An arginine on a helix of the bacterial XisI protein sits at the center of this binding site, where both chains of an antibody Fv meet it. In the starting design, the light chain lies along that helix, while the heavy chain gathers around a tyrosine in the loop that follows.

Target sequence: MEGMNYPELVKTVLARHTEYHASKGTEKELIFDCERNSYLVVHVGWENNERAYGTIIHVDIRDGKIWIQRDFTEEGVASELVDLGVPKTDIVLGFKPPYMRQFTDFASV

Starting design: VH: QVQLVQSGAEVKKPGASVKVSCKAFGYTFTDSVMHWVRQAPGQGLEWVGWIIPEDGDTRYAQKFQGRVTMTRDTSISTAYMELSRLRSDDTAVYYCARHNLYKLGAFDSWGQGTMVTVSS VL: DIQMTQSPSSVSASVGDRVTIACQASQYILLLLNWYQQRPGKAPQLLIYAAAVLQSGVPSRFSGSGSGTDFTLTINSLQPEDFATYYCQQSYSQPLTFGGGTKLEIK

Computed backbone of the complex, before any changes:
């Protein structure tokens, strides 16, 4: 397997999810901590005079694997990464309890 | 198989309006964003804007803001682009193109193009 | 707006040659760079997306590389059907913008 640039792939996938706003008055902000390999998409704004704020996507890169800590997208960040050539064995569904990961095609750790 | 079929060539005078249609086949029309791109004769490609067929939301390049209107009819899987107050430099081939989310928003299917000629 | 500078604007080459086309973004765009081929009188066709991923049905003699601001399309061993105009396009931010094109002509 050719060594892929996982930070660039993760940043690219996350940036695509900010192209279209979810609703008027809100934005999706990218927060990339390249030194710690943590990458977030955060929903920020106001809807009907209520504060709209929360993390939509959170991805960490640990020990050469892509950890999906949170994913509120319909498409699924894991599926997007697989479609770009990331092996399922390099992706961990961190939002699942550890014992549940064995029942997926993705890595457990 | 994805296919986008556009309406036929148009000849217009300056100051008129034109409405180009783009009918989609082979995919769920409301699941993708439709873009419009134009190309003046012998020139490069220029993005005009997009429409989201599901809710009708649009975004236009600033150059066209106020003159372009994009609409759609989901019952016949058709997108429309209307350009008003035409000028001679609006002469171009106008393309619709499908935004493929799984290819990071690349335009993976294009209409055949509609030539719009604006002449006095 | 992100300017896409494409070079060269034209190139003459022979069947069997290797050709390299450069595309430079005026700011960092990650891997959000696409390449299109346009044959005379035809609509553009997607060739490469995400800087380096070949569209289905595209021959392996085409390759893309780059990240950030500097991108390259390479055609190894040109074939007669490759004589066309090539455009890069960024999809990082709106307005979406294209390079000025590179016309590849037979020598």
């Amino acid at each position: 397997m050719e060594g892929m640039n996982y930070p660039e792939l993760v940043k690219t996938v996350l940036a695509r999810h900010t192209e279209y706003h979810a609703s008027k008055g809100t934005e999706k902000e990218l927060i990339f901590d390249c030194e710690r390999n943590s990458y977030l998409v955060v929903h920020v704004g106001w809807e009907n005079n209520e504060r709209a704020y929360g993390t939509i996507i959170h991805v960490d890169i640990r020990d050469g694997k892509i950890w999906i800590q949170r994913d509120f997208t319909e498409e699924g960040v894991a599926s997007e990464l697989v479609d770009l050539g990331v092996p399922k064995t390099d992706i961990v569904l961190g939002f699942k309890p550890p014992y549940m990961r064995q029942f997926t095609d993705f890595a457990s750790v | 198989q994805v296919q986008l079929v556009q309406s036929g060539a148009e000849v217009k005078k300056p100051g008129a309006s034109v409405k180009v249609s783009c009918k989609a086949f082979g995919y769920t029309f409301t699941d993708s964003v439709m873009h419009w791109v134009r190309q003046a004769p012998g020139q490069g490609l220029e993005w005009v804007g997009w429409i989201i067929p599901e809710d009708g939301d649009t975004r236009y390049a600033q150059k066209f803001q106020g003159r372009v209107t994009m609409t759609r009819d989901t019952s016949i899987s058709t997108a429309y682009m209307e350009l008003s107050r035409l000028r001679s430099d609006d002469t171009a081939v106008y393309y619709c193109a499908r935004h493929n989310l799984y290819k990071l928003g690349a335009f993976d299917s294009w209409g055949q193009g509609t030539m719009v000629t604006v002449s006095s | 707006d992100i300017q896409m500078t494409q070079s060269p604007s034209s190139v003459s080459a022979s069947v069997g040659d290797r050709v390299t086309i450069a595309c430079q973004a005026s700011q960092y765009i990650l891997l959000l760079l696409n390449w299109y081929q346009q044959r005379p009188g035809k609509a553009p066709q997607l060739l490469i997306y995400a800087a380096a991923v070949l569209q289905s049905g595209v021959p392996s003699r085409f390759s893309g590389s780059g990240s950030g601001t500097d991108f390259t399309l390479t055609i190894n061993s040109l074939q007669p059907e490759d004589f066309a105009t090539y455009y890069c396009q960024q999809s990082y931010s709106q307005p979406l913008t294209f390079g000025g094109g590179t016309k590849l002509e037979i020598k």

Every structure and every verdict on binding in this ranked series of mutants comes from computation, not from experiment. Residues are numbered sequentially along each chain, rather than by an antibody scheme.

The central arginine is target R16, and the tyrosine is target Y20. Light-chain Y28, L30, L31 and L32, all in CDR-H1's light-chain counterpart CDR-L1, follow the target helix from E8 to R16. Heavy-chain V33, H35, W50 and H99 surround target Y20, and heavy-chain L104 reaches between target R16 and L84.

## Mutant 1: light-chain 28 and 94

With light-chain Y28Q in CDR-L1 and Q94L in CDR-L3, the mutant scores level with the starting design, and neither edit is kept. The glutamine gives up the tyrosine's hydrogen bond to target E8, and the leucine only grazes target E19. Heavy-chain V33 and H35 also lose their contacts with target Y20. These losses do not explain why the result is unchanged.

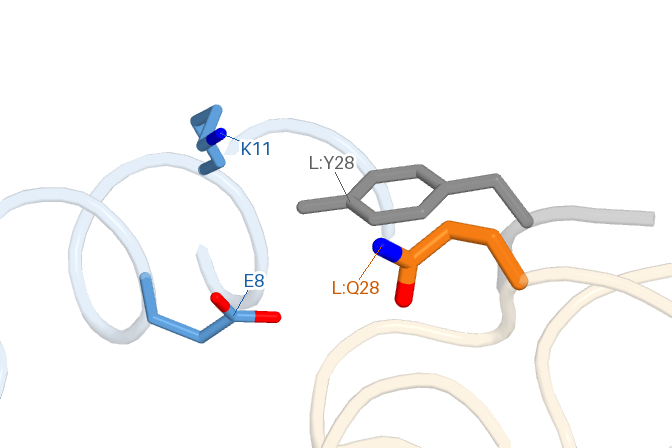
Light-chain Y28Q beside target E8 and K11, with the old side chain in gray, the new one in orange and target residues in blue. The close-ups each come from a single predicted structure, whose polar contacts are dashed; the discussion ignores those that don't recur across predictions.

## Mutant 2: light-chain 32

Light-chain L32I scores far below the starting design and is dropped. The leucine rests against target T12 and R16, one helical turn apart, whereas the mutant cannot be placed reliably on the target. Isoleucine is the same size but branches closer to the backbone, which suggests that shape matters here as well as hydrophobicity.

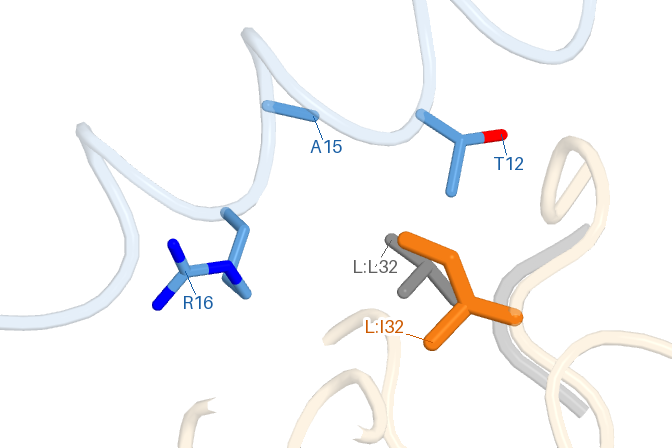
Light-chain L32I with target T12, A15 and R16.

## Mutant 3: light-chain 31

Light-chain L31V is expected to be a much weaker binder than the starting design, so the leucine stays. Its side chain lies against target E8, L9 and T12, and its backbone hydrogen-bonds to that threonine. With valine, no dependable pose emerges. The shorter, beta-branched side chain may be unable to fill the same space along the helix.

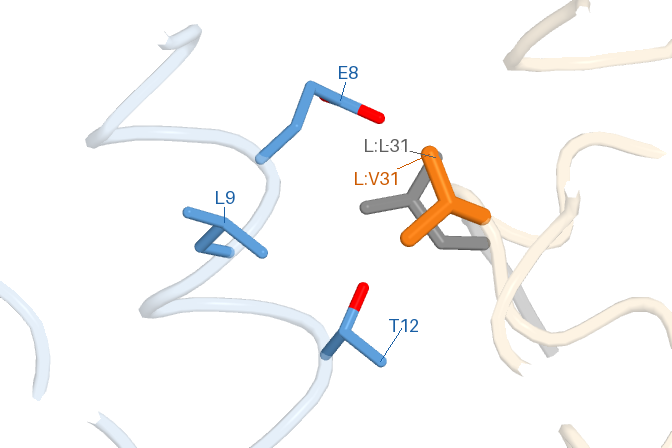
Light-chain L31V, laid onto the earlier design's pose, with target E8, L9 and T12.

## Mutant 4: heavy-chain 59 and 104, light-chain 28 and 50

Heavy-chain R59H and L104W come together with light-chain Y28W and A50H, and the modelled interface deteriorates sharply. Before the edits, heavy-chain L104 fits against target R16 and L84, and light-chain Y28 hydrogen-bonds to target E8. Heavy-chain R59 and light-chain A50 merely brush target H21 and L84, respectively.

The mutant has no trustworthy pose from which to read new contacts. Crowding by the larger rings near target L84 is plausible, but no single edit can be blamed. All four are discarded.

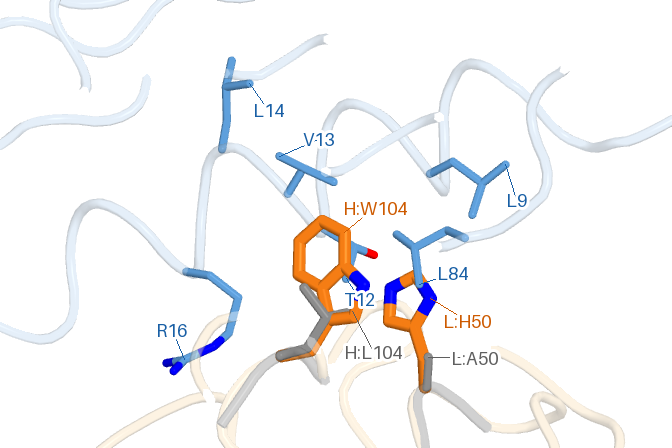
Heavy-chain L104W and light-chain A50H, laid onto the earlier design's pose, near target T12, V13, R16 and L84.

## Mutant 5: heavy-chain 102

Heavy-chain Y102R, in CDR-H3, scores above the starting design and becomes the best design so far. The tyrosine only skims target E75 and D83. The arginine forms a salt bridge with target D83 and a hydrogen bond to target S79, both on a second helix. A long, positive side chain probably suits this acidic patch, enough to outweigh the loss of the hydrogen bond between heavy-chain H35 and target Y20.

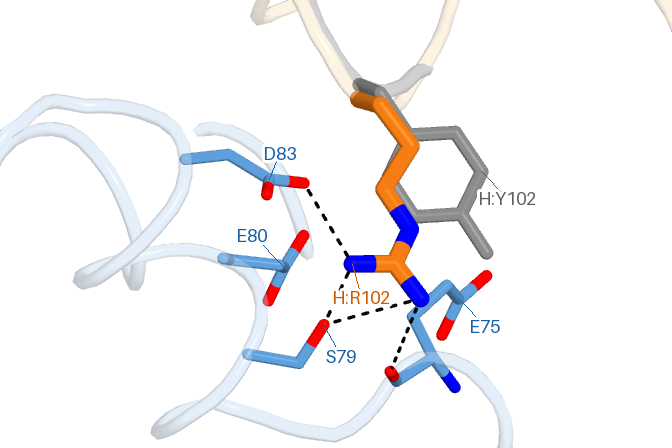
Heavy-chain Y102R with target E75, S79, E80 and D83.

## Mutant 6: heavy-chain 35 and 59, light-chain 28 and 32

Combining heavy-chain H35D and R59L with light-chain Y28N and L32F gives a mutant expected to be a weaker binder than the best design so far, and it is set aside. Neither heavy-chain position holds a steady contact before or after. The short asparagine loses the hydrogen bond to target E8, while the phenylalanine extends the leucine's contacts to target A15 and E19.

Elsewhere, heavy-chain L104 gains contact with target T12 but loses its backbone hydrogen bond to target R16. Heavy-chain V33 and L101 come away from target Y20 and E75, respectively. Broader packing apparently does not repay these losses, though the edits cannot be judged separately.

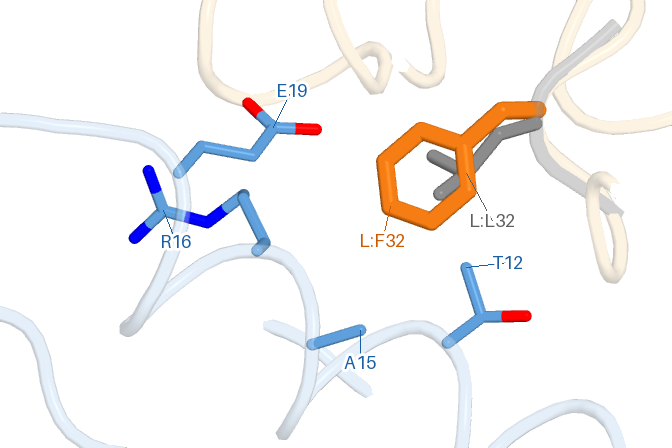
Light-chain L32F with target T12, A15, R16 and E19.

## Mutant 7: light-chain 31

Light-chain L31V, now in a design carrying heavy-chain R102, scores far below the best design so far and is rejected. Once more, the leucine's contacts with target E8, L9 and T12 give way to an uncertain pose. The added arginine on the other chain does not seem to compensate for a change here.

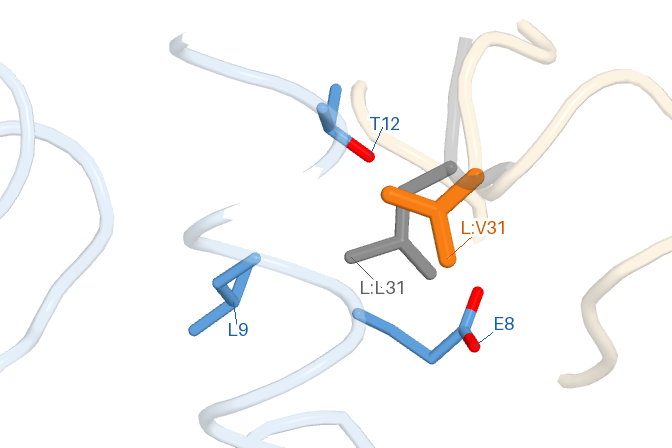
Light-chain L31V beside target E8, L9 and T12.

## Mutant 8: heavy-chain 50 and 104

With heavy-chain W50I in CDR-H2 and L104H in CDR-H3, the modelled interface deteriorates, so both edits are dropped. Isoleucine does not maintain the tryptophan's contact with target Y20. The leucine touches target V13, R16 and L84 and makes a backbone hydrogen bond to the arginine, but histidine retains only the contact with target L84. Losing a broad aromatic surface could be the cause, as could placing a polar ring in a largely hydrophobic spot.

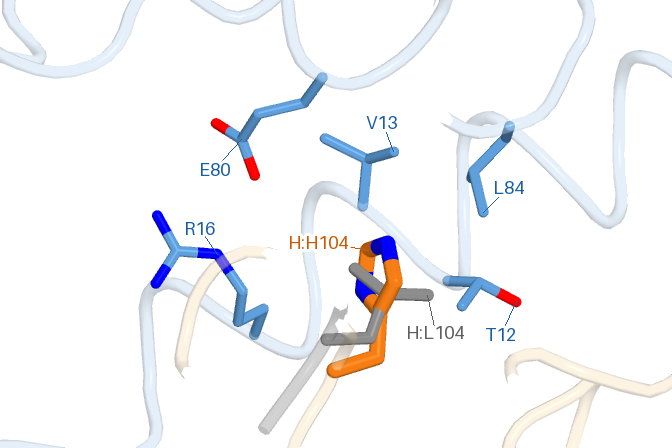
Heavy-chain L104H with target T12, V13, R16, E80 and L84.

## Mutant 9: heavy-chain 105, light-chain 53

Heavy-chain G105Q is paired with light-chain V53K, and the modelled interface improves. Both edits carry forward. In CDR-L2, the lysine preserves the valine's packing against target L84 and adds a hydrogen bond to the backbone of target D83, as its long stem and terminal amine allow. The glutamine makes no steady contact, where glycine lightly touches target R16.

Heavy-chain H35 and D57 gain hydrogen bonds to target Y20 and H21, respectively, while the heavy-chain R102 salt bridge and L104 backbone hydrogen bond disappear. The lysine offers the more direct explanation, but it is not tested alone.

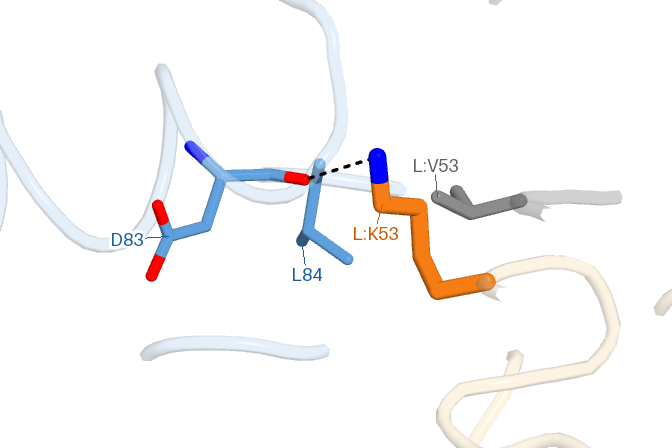
Light-chain V53K with target D83 and L84.

## Mutant 10: heavy-chain 101

Heavy-chain L101K is expected to be a stronger binder and takes over as the best design so far. Just before this edit, the leucine lies against target Y20, with a backbone hydrogen bond to target R16. The lysine instead forms a salt bridge with target E74 and rests against target E75.

Heavy-chain R102 also recovers its salt bridge with target D83, and heavy-chain Q105 now hydrogen-bonds to target R16. Positive charge in CDR-H3 again appears to help when it faces the acidic patch.

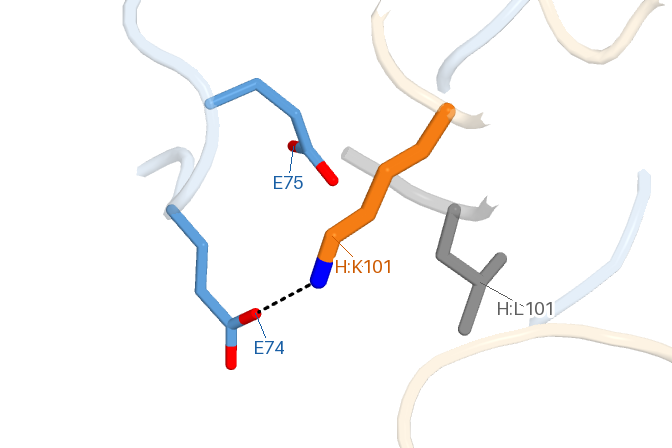
Heavy-chain L101K with target E74 and E75, the old binder laid onto the new pose.

## Mutant 11: heavy-chain 99 and 105, light-chain 92 and 94

Heavy-chain H99G and Q105G, together with light-chain Y92R and Q94S, score above the best design so far, and all four are kept. The glycines remove side-chain packing against target Y20 and the glutamine's hydrogen bonds to target R16. Meanwhile, heavy-chain I52 takes up contact with target Y20 as heavy-chain H35 loses its packing there, and heavy-chain L104 regains its backbone hydrogen bond to target R16.

In CDR-L3, the new arginine lies against target A15, replacing the tyrosine's backbone hydrogen bond to target R16. The small serine hydrogen-bonds to target E19, which the longer glutamine hardly engages. Less bulk may let the loops settle better, but the gain belongs to the set.

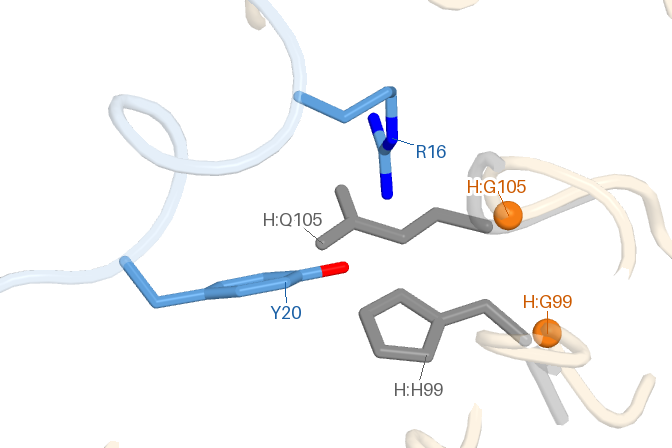
Heavy-chain Q105G and H99G with target R16 and Y20.

## Mutant 12: heavy-chain 105

Heavy-chain G105A scores about the same as the best design so far, and glycine stays. Both residues make only glancing contact with target R16. Next door, heavy-chain L104 trades its backbone hydrogen bond to that arginine for packing against target V13. There seems to be room for a methyl group, with no net benefit.

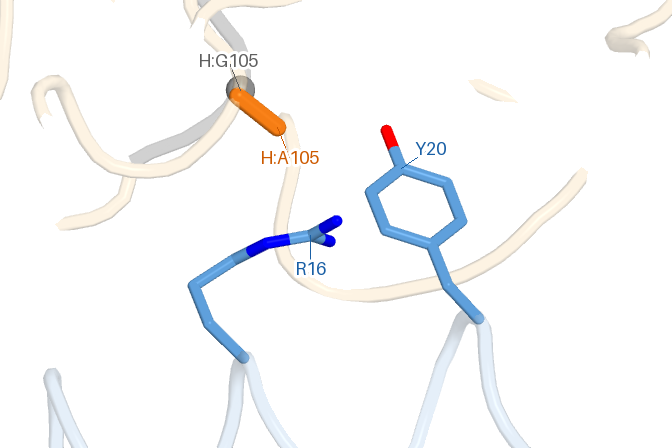
Heavy-chain G105A near target R16 and Y20.

## Mutant 13: heavy-chain 35

With heavy-chain H35Y, in CDR-H1, predicted binding is essentially unchanged, and the edit is not adopted. The longer tyrosine hydrogen-bonds to target Y20, which the histidine only brushes. Heavy-chain D57 also gains a hydrogen bond to target H21. One possible reason for the flat result is that such bonds largely replace those the same groups would make with water.

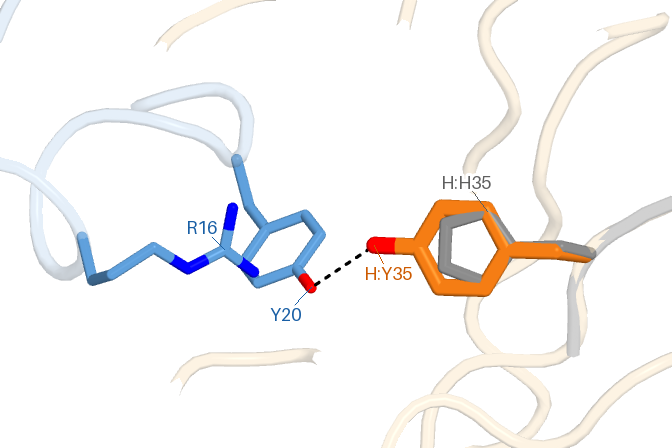
Heavy-chain H35Y with target R16 and Y20.

## Mutant 14: heavy-chain 101 and 105, light-chain 32 and 94

Heavy-chain K101L and G105K, combined with light-chain L32F and S94Q, score far below the best design so far, and none is kept. The lysine at heavy-chain 101 by now only skims target E75 and E80, and the leucine replacing it returns to target R16 and Y20. Heavy-chain K105 forms a salt bridge with target E19, while the edit at light-chain 94 removes a hydrogen bond to that glutamate. The phenylalanine adds contact with target A15.

Elsewhere, heavy-chain L104 and light-chain S91 both lose backbone hydrogen bonds to target R16, and light-chain S67 loses its bond to target E8. Added bulk may disturb the fit around the central arginine, although the responsible edit is not isolated.

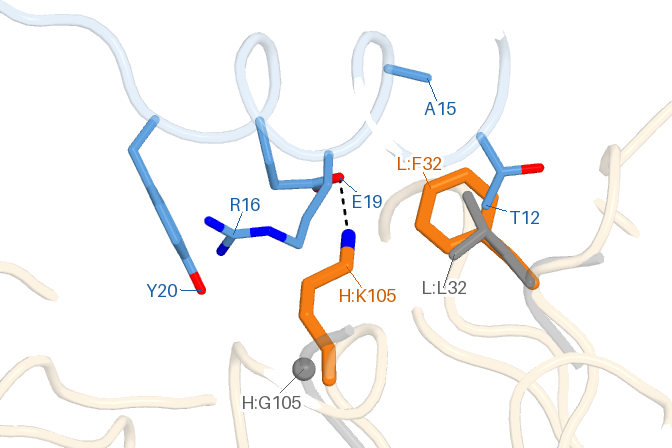
Light-chain L32F and heavy-chain G105K with target T12, A15, R16, E19 and Y20.

## Mutant 15: heavy-chain 50

Heavy-chain W50F scores on a par with the best design so far, so tryptophan remains. Phenylalanine preserves the packing against target Y20, and heavy-chain R59 picks up a hydrogen bond to the backbone of target E19. A smaller aromatic ring appears sufficient for a contact that isoleucine fails to hold in mutant 8.

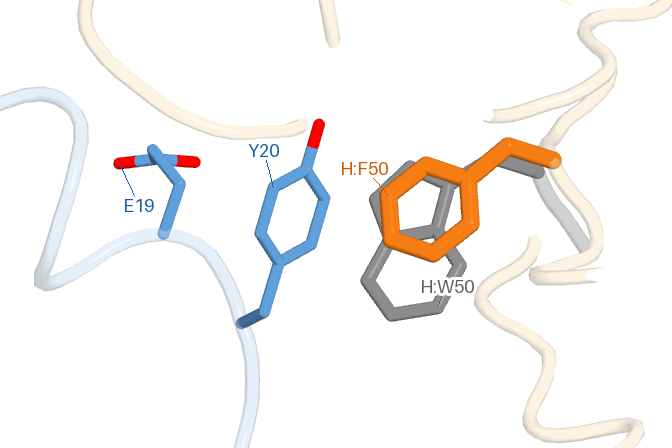
Heavy-chain W50F with target E19 and Y20.

## Mutant 16: light-chain 30

Light-chain L30Q makes the modelled interface deteriorate and is not carried forward. Glutamine still lies against target K11 and T12, as leucine does, but neighboring light-chain L31 loses its packing against target L9. A new backbone hydrogen bond from light-chain S94 to target E19 does not make up the difference. The hydrophobic leucine may help seat CDR-L1 on the helix.

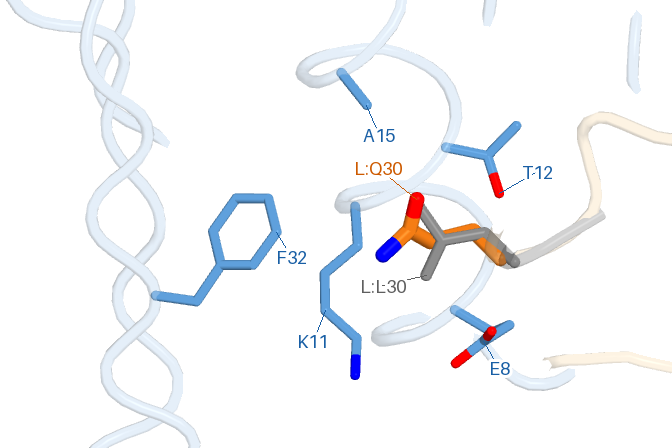
Light-chain L30Q with target E8, K11, T12, A15 and F32.

## The best design and what the predictions favor

Mutant 11 is the best design overall and is expected to be a much stronger binder than the starting design. It carries heavy-chain H99G, L101K and Y102R and light-chain V53K, Y92R and Q94S. Heavy-chain 105 is back to its original glycine.

Final design: VH: QVQLVQSGAEVKKPGASVKVSCKAFGYTFTDSVMHWVRQAPGQGLEWVGWIIPEDGDTRYAQKFQGRVTMTRDTSISTAYMELSRLRSDDTAVYYCARGNKRKLGAFDSWGQGTMVTVSS VL: DIQMTQSPSSVSASVGDRVTIACQASQYILLLLNWYQQRPGKAPQLLIYAAAKLQSGVPSRFSGSGSGTDFTLTINSLQPEDFATYYCQQSRSSPLTFGGGTKLEIK

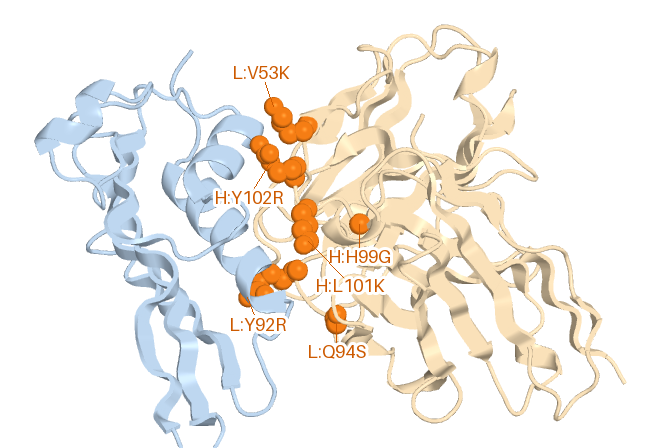
The whole final complex, with the target in pale blue, the binder in pale orange and side chains that differ from the start as orange spheres.

Along the target helix that bears R16, the predictions favor leucines at light-chain 30, 31 and 32. Single edits give the clearest evidence here: a polar glutamine at 30 is costly, and beta-branched valine at 31 or isoleucine at 32 is far more so. Light-chain Y28 and framework S67 add hydrogen bonds to target E8.

Around target R16 itself, the favored arrangement has backbone hydrogen bonds from heavy-chain L104 and light-chain S91, with the leucine also contacting target L84. Glycine and alanine serve equally well at heavy-chain 105. Heavy-chain G99 and light-chain R92 and S94 are supported only as part of a group. Target Y20 is matched by an aromatic ring at heavy-chain 50, either tryptophan or phenylalanine, flanked by heavy-chain V33 and I52.

Toward the acidic patch from target E74 to D83, the predictions favor long, positive side chains: arginine at heavy-chain 102, lysine at heavy-chain 101 and, less certainly, lysine at light-chain 53. Of these, only the arginine holds a salt bridge in the final model.

The predictions argue most firmly against reshaping the CDR-L1 leucines. They also caution against rings at heavy-chain 104 or light-chain 32, though these appear only alongside other edits. An extra hydrogen bond or salt bridge is no guarantee of a better modelled interface, especially when it comes with the loss of backbone bonds to target R16.